# Substitutions in a minibinder against the ribonuclease P protein

A phenylalanine on a β-strand, close to a methionine-rich helix, marked the site examined on the ribonuclease P protein component from Auritidibacter. Every structure and every effect on binding described here was computed with a predictive model, not measured.

Target sequence, possibly one domain of the protein: MLPRMNRIRKGKDFSRTIRSGTRAGGRNIVVSVAFQQQSENPEGLSPTRVGFITSKAVGNAVTRKTVQRRLRAAVASLFQEDHFPVGDHSSPAQDVVIRALPRSAQVDYHELRSDVAGQWLHAMKKMAQRDRTSMTEMAED

Starting minibinder, 63 residues: MREDRAVRIARFIVGAIRYEARQTEDPEERRRLRREAIRVIREFLGDGRHREEAEELLRLVEQ

Structure prediction before any mutation:
Amino acid sequence: MLPRMNRIRKGKDFSRTIRSGTRAGGRNIVVSVAFQQQSENPEGLSPTRVGFITSKAVGNAVTRKTVQRRLRAAVASLFQEDHFPVGDHSSPAQDVVIRALPRSAQVDYHELRSDVAGQWLHAMKKMAQRDRTSMTEMAED
Amino acid sequence: MREDRAVRIARFIVGAIRYEARQTEDPEERRRLRREAIRVIREFLGDGRHREEAEELLRLVEQ
Repeated sequence: MLPRMNRIRKGKDFSRTIRSGTRAGGRNIVVSVAFQQQSENPEGLSPTRVGFITSKAVGNAVTRKTVQRRLRAAVASLFQEDHFPVGDHSSPAQDVVIRALPRSAQVDYHELRSDVAGQWLHAMKKMAQRDRTSMTEMAED
Repeated sequence: MREDRAVRIARFIVGAIRYEARQTEDPEERRRLRREAIRVIREFLGDGRHREEAEELLRLVEQ
């Protein structure tokens, strides 16, 4: 279970991550990431915050609840992984939204966790590349 | 401001690449990932402002 400090709590941060973040999609999920706003984190030491979307396209209410529970567990396990760089205070302060795709209901936990880890890393690589090439363009023209 | 952010981003990306390298058993893919990590370090930290941090990350990638 994710602590409250690791959850996206404000709708505006959720929406900003989806609309303005960088994303990577796998077979089972789409991950969107965005840096947290600097005015709220001047030292950049805030923990990673995560949100989840499990729409009706995934299945009925029981299926959606199961998929969401498995995604939460996958993220929690990655926070405990010494070699996965998201739980460290040296990590960039980021917001992450994970959207379940219909296939997420059909795969085992190991495949789901692997897809989350892979797409999270891929989205972060895209965000870092975008940040390196243009700081002013991140503020929107 | 960008200097602290550049170090944190470089550490994250290098860490992410090293995690990805642990997931593959293909030696050629591991070498490609190592080269990518070195490229990231030079791109983000190659201007000399973060020399110690860049050297630390290079040691991790090469060891």

The binder's first helix made most of the starting interface, running from target Phe35 past Met124 and Lys125 to a loop bearing His83. Its second helix approached target Ala128 and Arg132. Each round altered the incumbent, the best design up to that point.

## Round 1: Tyr19 to Met and Phe44 to Leu

Predicted binding was reduced by this pair, so the starting design stayed. Binder Tyr19, in the first helix, had rested against target Glu81, His83, Phe84 and Leu121, while Phe44, in the second, had covered target Ala128 and Arg132. The variant could not be placed reliably. Losing aromatic surface may have mattered, but neither substitution was isolated.

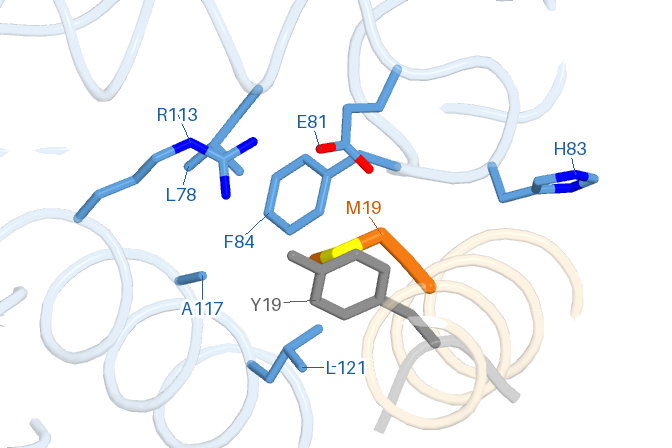
Tyr19 to Met near target Glu81, His83, Phe84 and Leu121, with the old side chain gray, the new one orange and target residues blue. The close-ups each come from a single predicted structure, whose polar contacts are dashed; the text follows the consensus of the predictions, so the two can differ.

## Round 2: Phe12 to Met

Predicted affinity rose with methionine, and this variant became the incumbent. Midway along the first helix, Phe12 had touched target Pro85, Val86, Pro92 and Met124. Met12 kept the latter two and exchanged the others for target Phe35 and Met127. A flexible nonpolar chain probably fitted between the target's strand and helix better than a rigid ring.

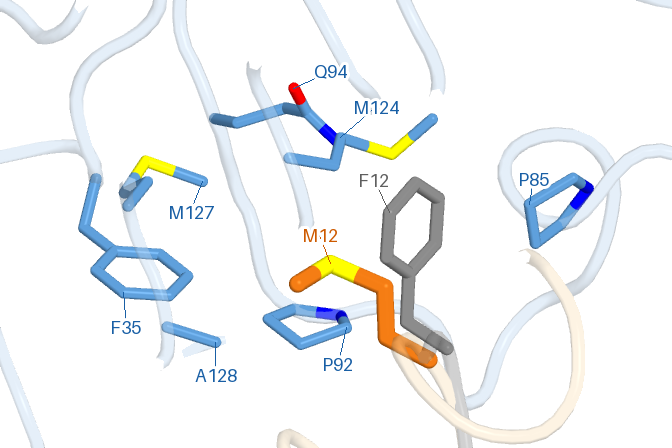
Phe12 to Met among target Phe35, Pro85, Pro92, Met124 and Met127.

## Round 3: Arg22 to Tyr

This substitution was computed to be unfavorable and was dropped. Late in the first helix, both side chains lay against target His83, so the contacts did not explain the difference.

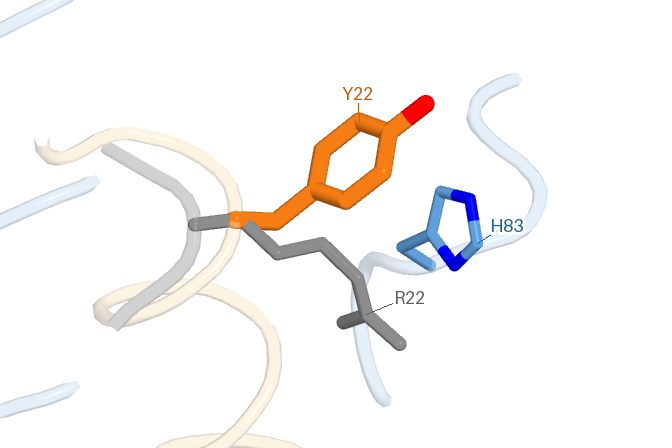
Arg22 to Tyr beside target His83.

## Round 4: Gly15 to Ile and Tyr19 to His

Predicted affinity fell sharply, and the incumbent stood. Binder Gly15 had only grazed target His83 and Pro85, while Tyr19 had hydrogen-bonded to target Glu81 as well as lying along that loop. No dependable arrangement emerged for the variant. Isoleucine may have crowded the loop, or the shorter histidine may have failed to replace tyrosine.

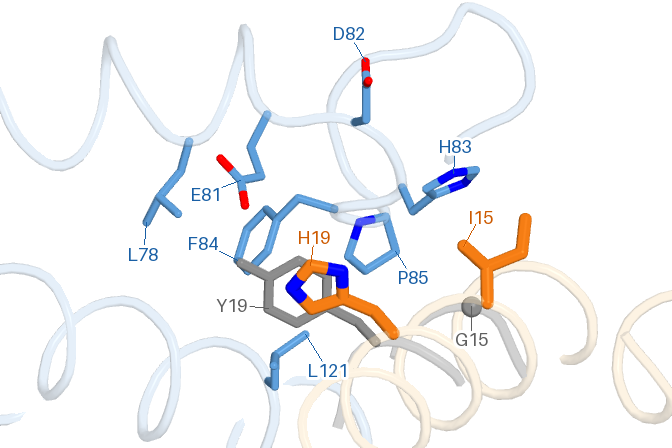
Gly15 to Ile and Tyr19 to His, overlaid on the earlier design's pose, near target Glu81, His83 and Pro85.

## Round 5: Ala16 to Val

Valine reduced predicted binding and was not kept. Binder Ala16 had lightly brushed target Pro85, Leu121 and Lys125, whereas Val16 pressed on these and Met124. The binder shifted, gaining contacts elsewhere but separating its Ile13 from target Lys125. The branched side chain may have acted as a wedge where the helix needed to lie close.

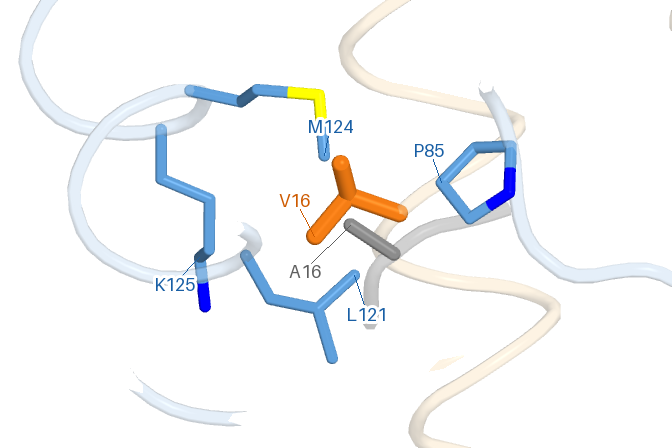
Ala16 to Val facing target Pro85, Leu121, Met124 and Lys125.

## Round 6: Asp4 to Ser and Ile13 to Tyr

Together these improved predicted binding, and both joined Met12 in the incumbent. Position 4, in the binder's opening loop, made no lasting target contact in either form. Tyr13 lay over target Lys125 and Ala128, as isoleucine had. The binder moved, bringing its Arg5 and Arg8 against target Phe35, and Arg5 against target Asp131. The broad ring may have reseated the helix, though a contribution from serine could not be excluded.

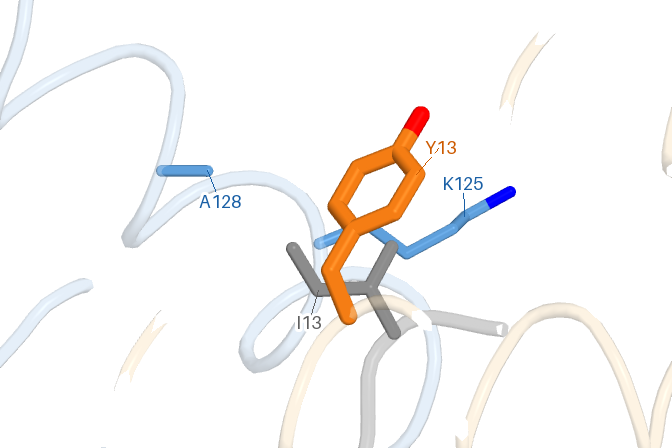
Ile13 to Tyr beside target Lys125 and Ala128.

## Round 7: Glu20 to Leu

Predicted binding was greatly reduced, and leucine was rejected. Binder Glu20 had leaned on target Lys125 and formed a salt bridge with it. The variant's placement was uncertain, but leucine cannot pair with a charge, which suggested that the bridge helped anchor the first helix.

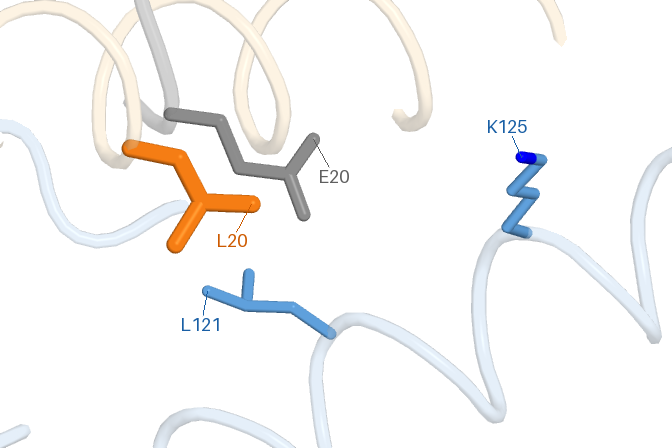
Glu20 to Leu near target Leu121 and Lys125.

## Round 8: Phe44 to Lys

Lysine left predicted binding essentially unchanged, and the incumbent kept phenylalanine. Binder Phe44 had rested on target Ala128, Asp131 and Arg132, which Lys44 scarcely reached. Close packing here appeared dispensable, at least in this design.

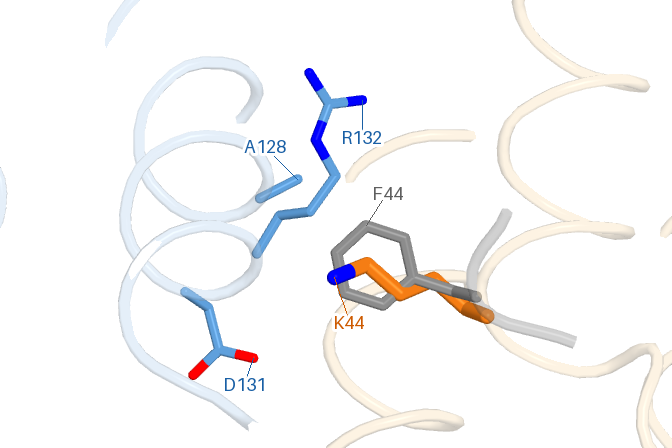
Phe44 to Lys near target Ala128, Asp131 and Arg132.

## Round 9: Tyr19 to Asn and Arg22 to Tyr

The pair was computed to be strongly unfavorable and was discarded. Binder Tyr19 had spanned the target's His83 loop and Leu121, hydrogen-bonding to Glu81, while Arg22 had met target His83. The variant yielded no trustworthy complex. Tyr22 alone had cost less in round 3, so the small, polar asparagine probably added to the loss.

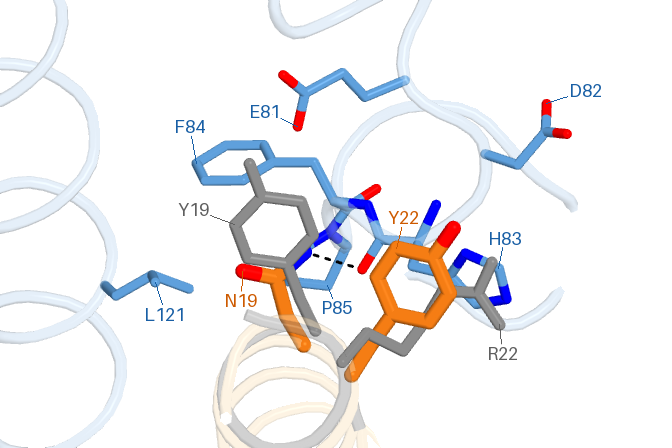
Tyr19 to Asn and Arg22 to Tyr near target Glu81, His83, Phe84 and Leu121.

## Round 10: Glu43 to Arg

With this charge reversal, predicted affinity rose, and Arg43 entered the incumbent. In the binder's second helix, Glu43 had formed a salt bridge with target Arg132, whereas Arg43 had no persistent target partner. The contacts left the gain unexplained, although an effect within the binder was possible.

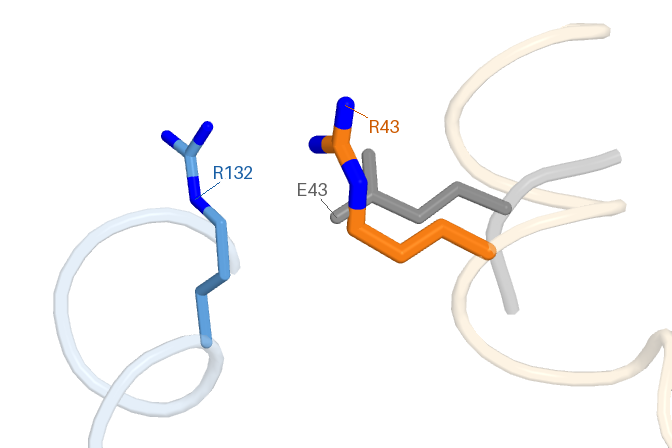
Glu43 to Arg near target Arg132.

## Round 11: Ala16 to Val and Arg22 to Tyr

Combined in the new incumbent, these reduced predicted binding, and neither was retained. Val16 added target Leu121 to alanine's partners, Met124 and Lys125, while binder Ile17 lost touch with that lysine. Tyr22 reached target Asp82 and His83 but lacked the hydrogen bond that Arg22 now made to His83. Crowding and the missing bond were both plausible causes.

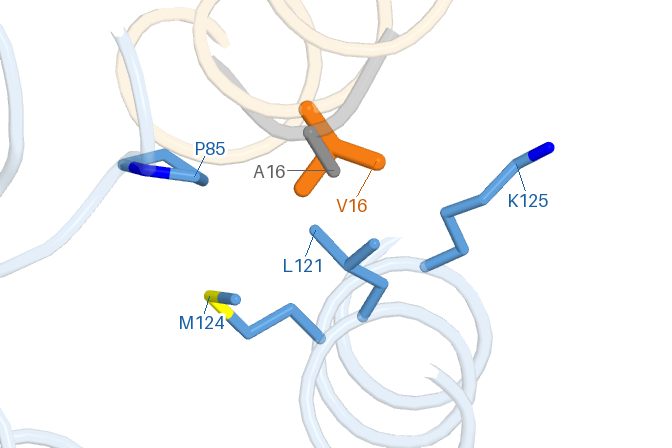
Ala16 to Val among target Pro85, Leu121, Met124 and Lys125.

## Round 12: Ile9 to Ser

Predicted affinity fell with serine, so isoleucine stayed. In the first helix, Ile9 had bridged target Phe35 and Ala128. Ser9 kept Ala128 and hydrogen-bonded to target Asp131, which also gained a salt bridge from binder Arg8. However, binder positions 5 and 9 both lost target Phe35, and packing loosened at positions 16 and 17. The new polar links apparently did not repay the lost nonpolar contact.

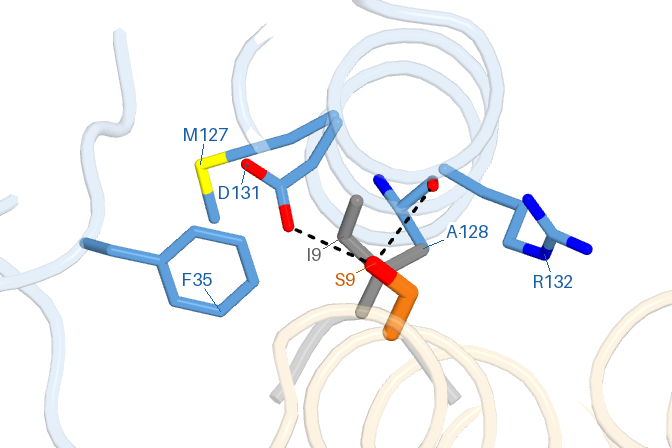
Ile9 to Ser near target Phe35, Ala128 and Asp131.

## Round 13: Tyr13 to Phe and Phe44 to Tyr

A large drop in predicted affinity followed this exchange, and the incumbent held. Phe13 kept target Lys125 and Ala128 and added Gln129. Tyr44 traded packing against target Ala128, Asp131 and Met135 for a hydrogen bond to the Ala128 backbone and contact with Arg132. The binder shifted, and its Arg8, Arg11 and Met12 lost target Phe35, Pro92 and Gln94, respectively. That displacement may have outweighed a new salt bridge from binder Glu36 to target Lys125. Either substitution could have been responsible.

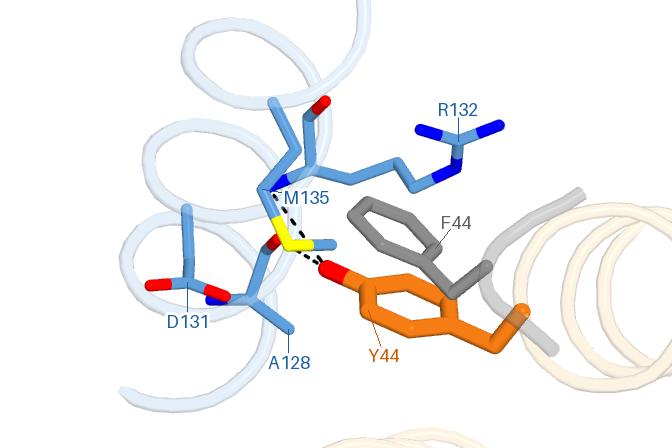
Phe44 to Tyr near target Ala128, Asp131, Arg132 and Met135.

## Round 14: Ala16 to Pro

Proline was computed to be unfavorable and was set aside. It added target Pro85 and Leu121 to alanine's contacts, but amid other rearrangements binder Arg5 left target Phe35, and binder Glu20 no longer lay against target Lys125. Proline is bulkier than alanine and cannot donate a backbone hydrogen bond, so it may have strained the helix.

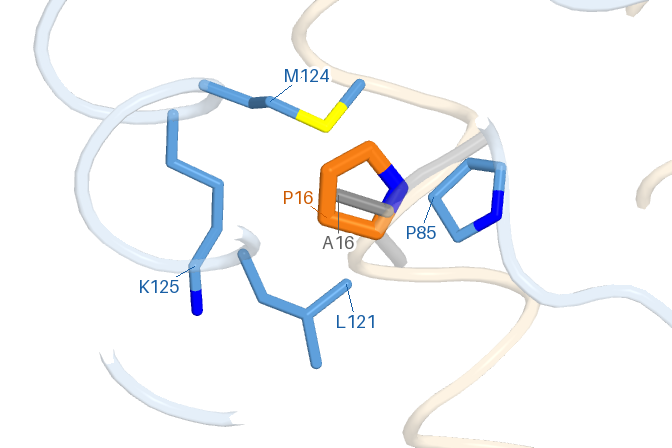
Ala16 to Pro facing target Pro85, Leu121, Met124 and Lys125.

## Round 15: Arg8 to Gln and Ile9 to Met

These substitutions reduced predicted binding markedly and were not carried forward. Gln8 kept target Pro92 but lost Phe35, while Met9 added target Pro92 and Asp131 to isoleucine's partners. The binder moved, parting its Arg11, Met12 and Ala16 from target Pro92, Gln94 and Met124, respectively. Losing arginine's contact with the ring, or accommodating the longer methionine, may have unseated the helix.

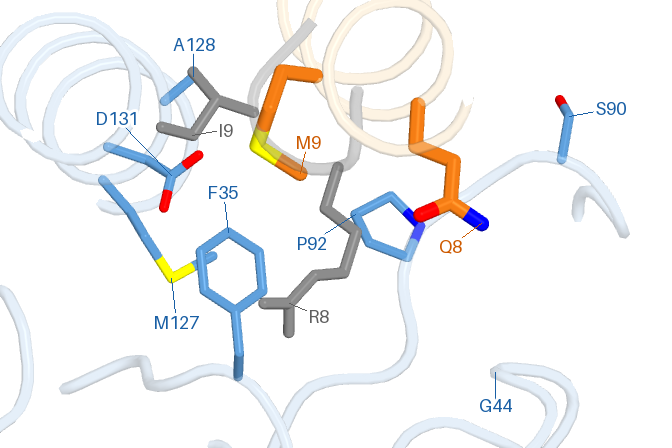
Arg8 to Gln and Ile9 to Met near target Phe35, Pro92, Ala128 and Asp131.

## Round 16: Arg5 to Ser and Ala16 to Ser

Predicted affinity fell steeply with the two serines, leaving the incumbent in place. Binder Arg5 had lain on target Phe35, but Ser5 found no stable partner. Ser16 kept target Lys125 and lost Met124. As the binder shifted, its Arg11, Met12 and Glu20 also lost contacts. Shortening one side chain and making the other polar could each have contributed.

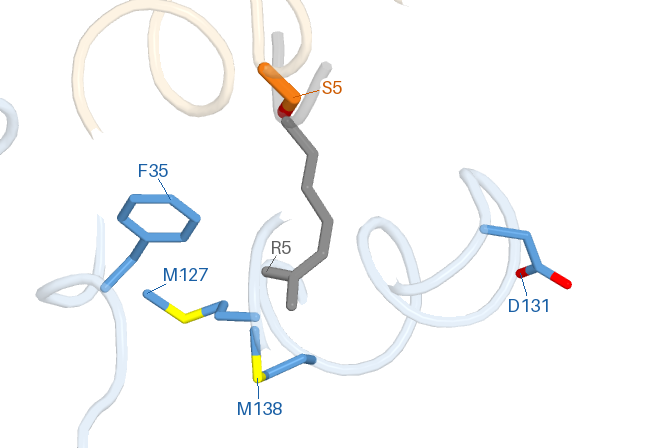
Arg5 to Ser near target Phe35, Met127, Asp131 and Met138.

## The resulting design

The best design came from round 10 and carried Asp4 to Ser, Phe12 to Met, Ile13 to Tyr and Glu43 to Arg. Its predicted binding was greatly improved over the start, and its interface was modelled with confidence.

Final sequence: MRESRAVRIARMYVGAIRYEARQTEDPEERRRLRREAIRVIRRFLGDGRHREEAEELLRLVEQ

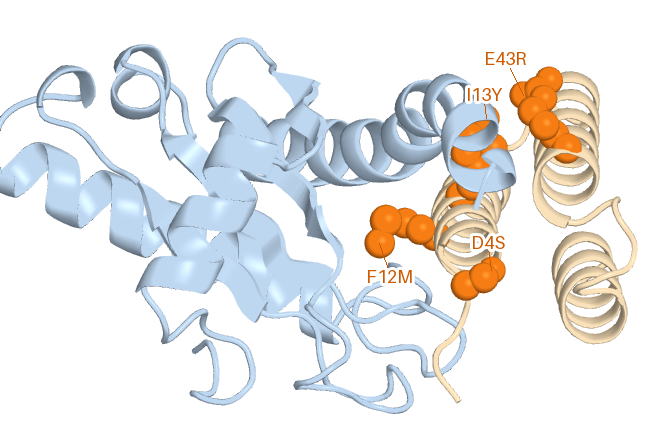
The whole final complex, with the target pale blue, the binder pale orange and side chains that differ from the start as orange spheres.

## What the target wanted

The predictions favored a closely seated first helix. At its center, flexible, nonpolar Met12 reached target Val33, Phe35, Pro92, Gln94, Met124 and Met127. Hydrophobic Ile9 covered target Phe35 alongside the long chains of binder Arg5 and Arg8, although those arginines were changed only in paired substitutions. Farther along, the preferred binder residues were small Ala16, acidic Glu20 opposite target Lys125, and Arg22 at target His83. Tyrosines at binder positions 13 and 19 were also favored, again on paired evidence alone. The second helix seemed less demanding, tolerating lysine at 44 and preferring arginine to a salt-bridging glutamate at 43.

The predictions argued against bulk at binder position 16, serine at 9, tyrosine at 22, and removing the tyrosine at 19 or the charge at 20. Added contacts generally brought no predicted benefit when they came at the expense of the first helix's hold on target Phe35 or Lys125.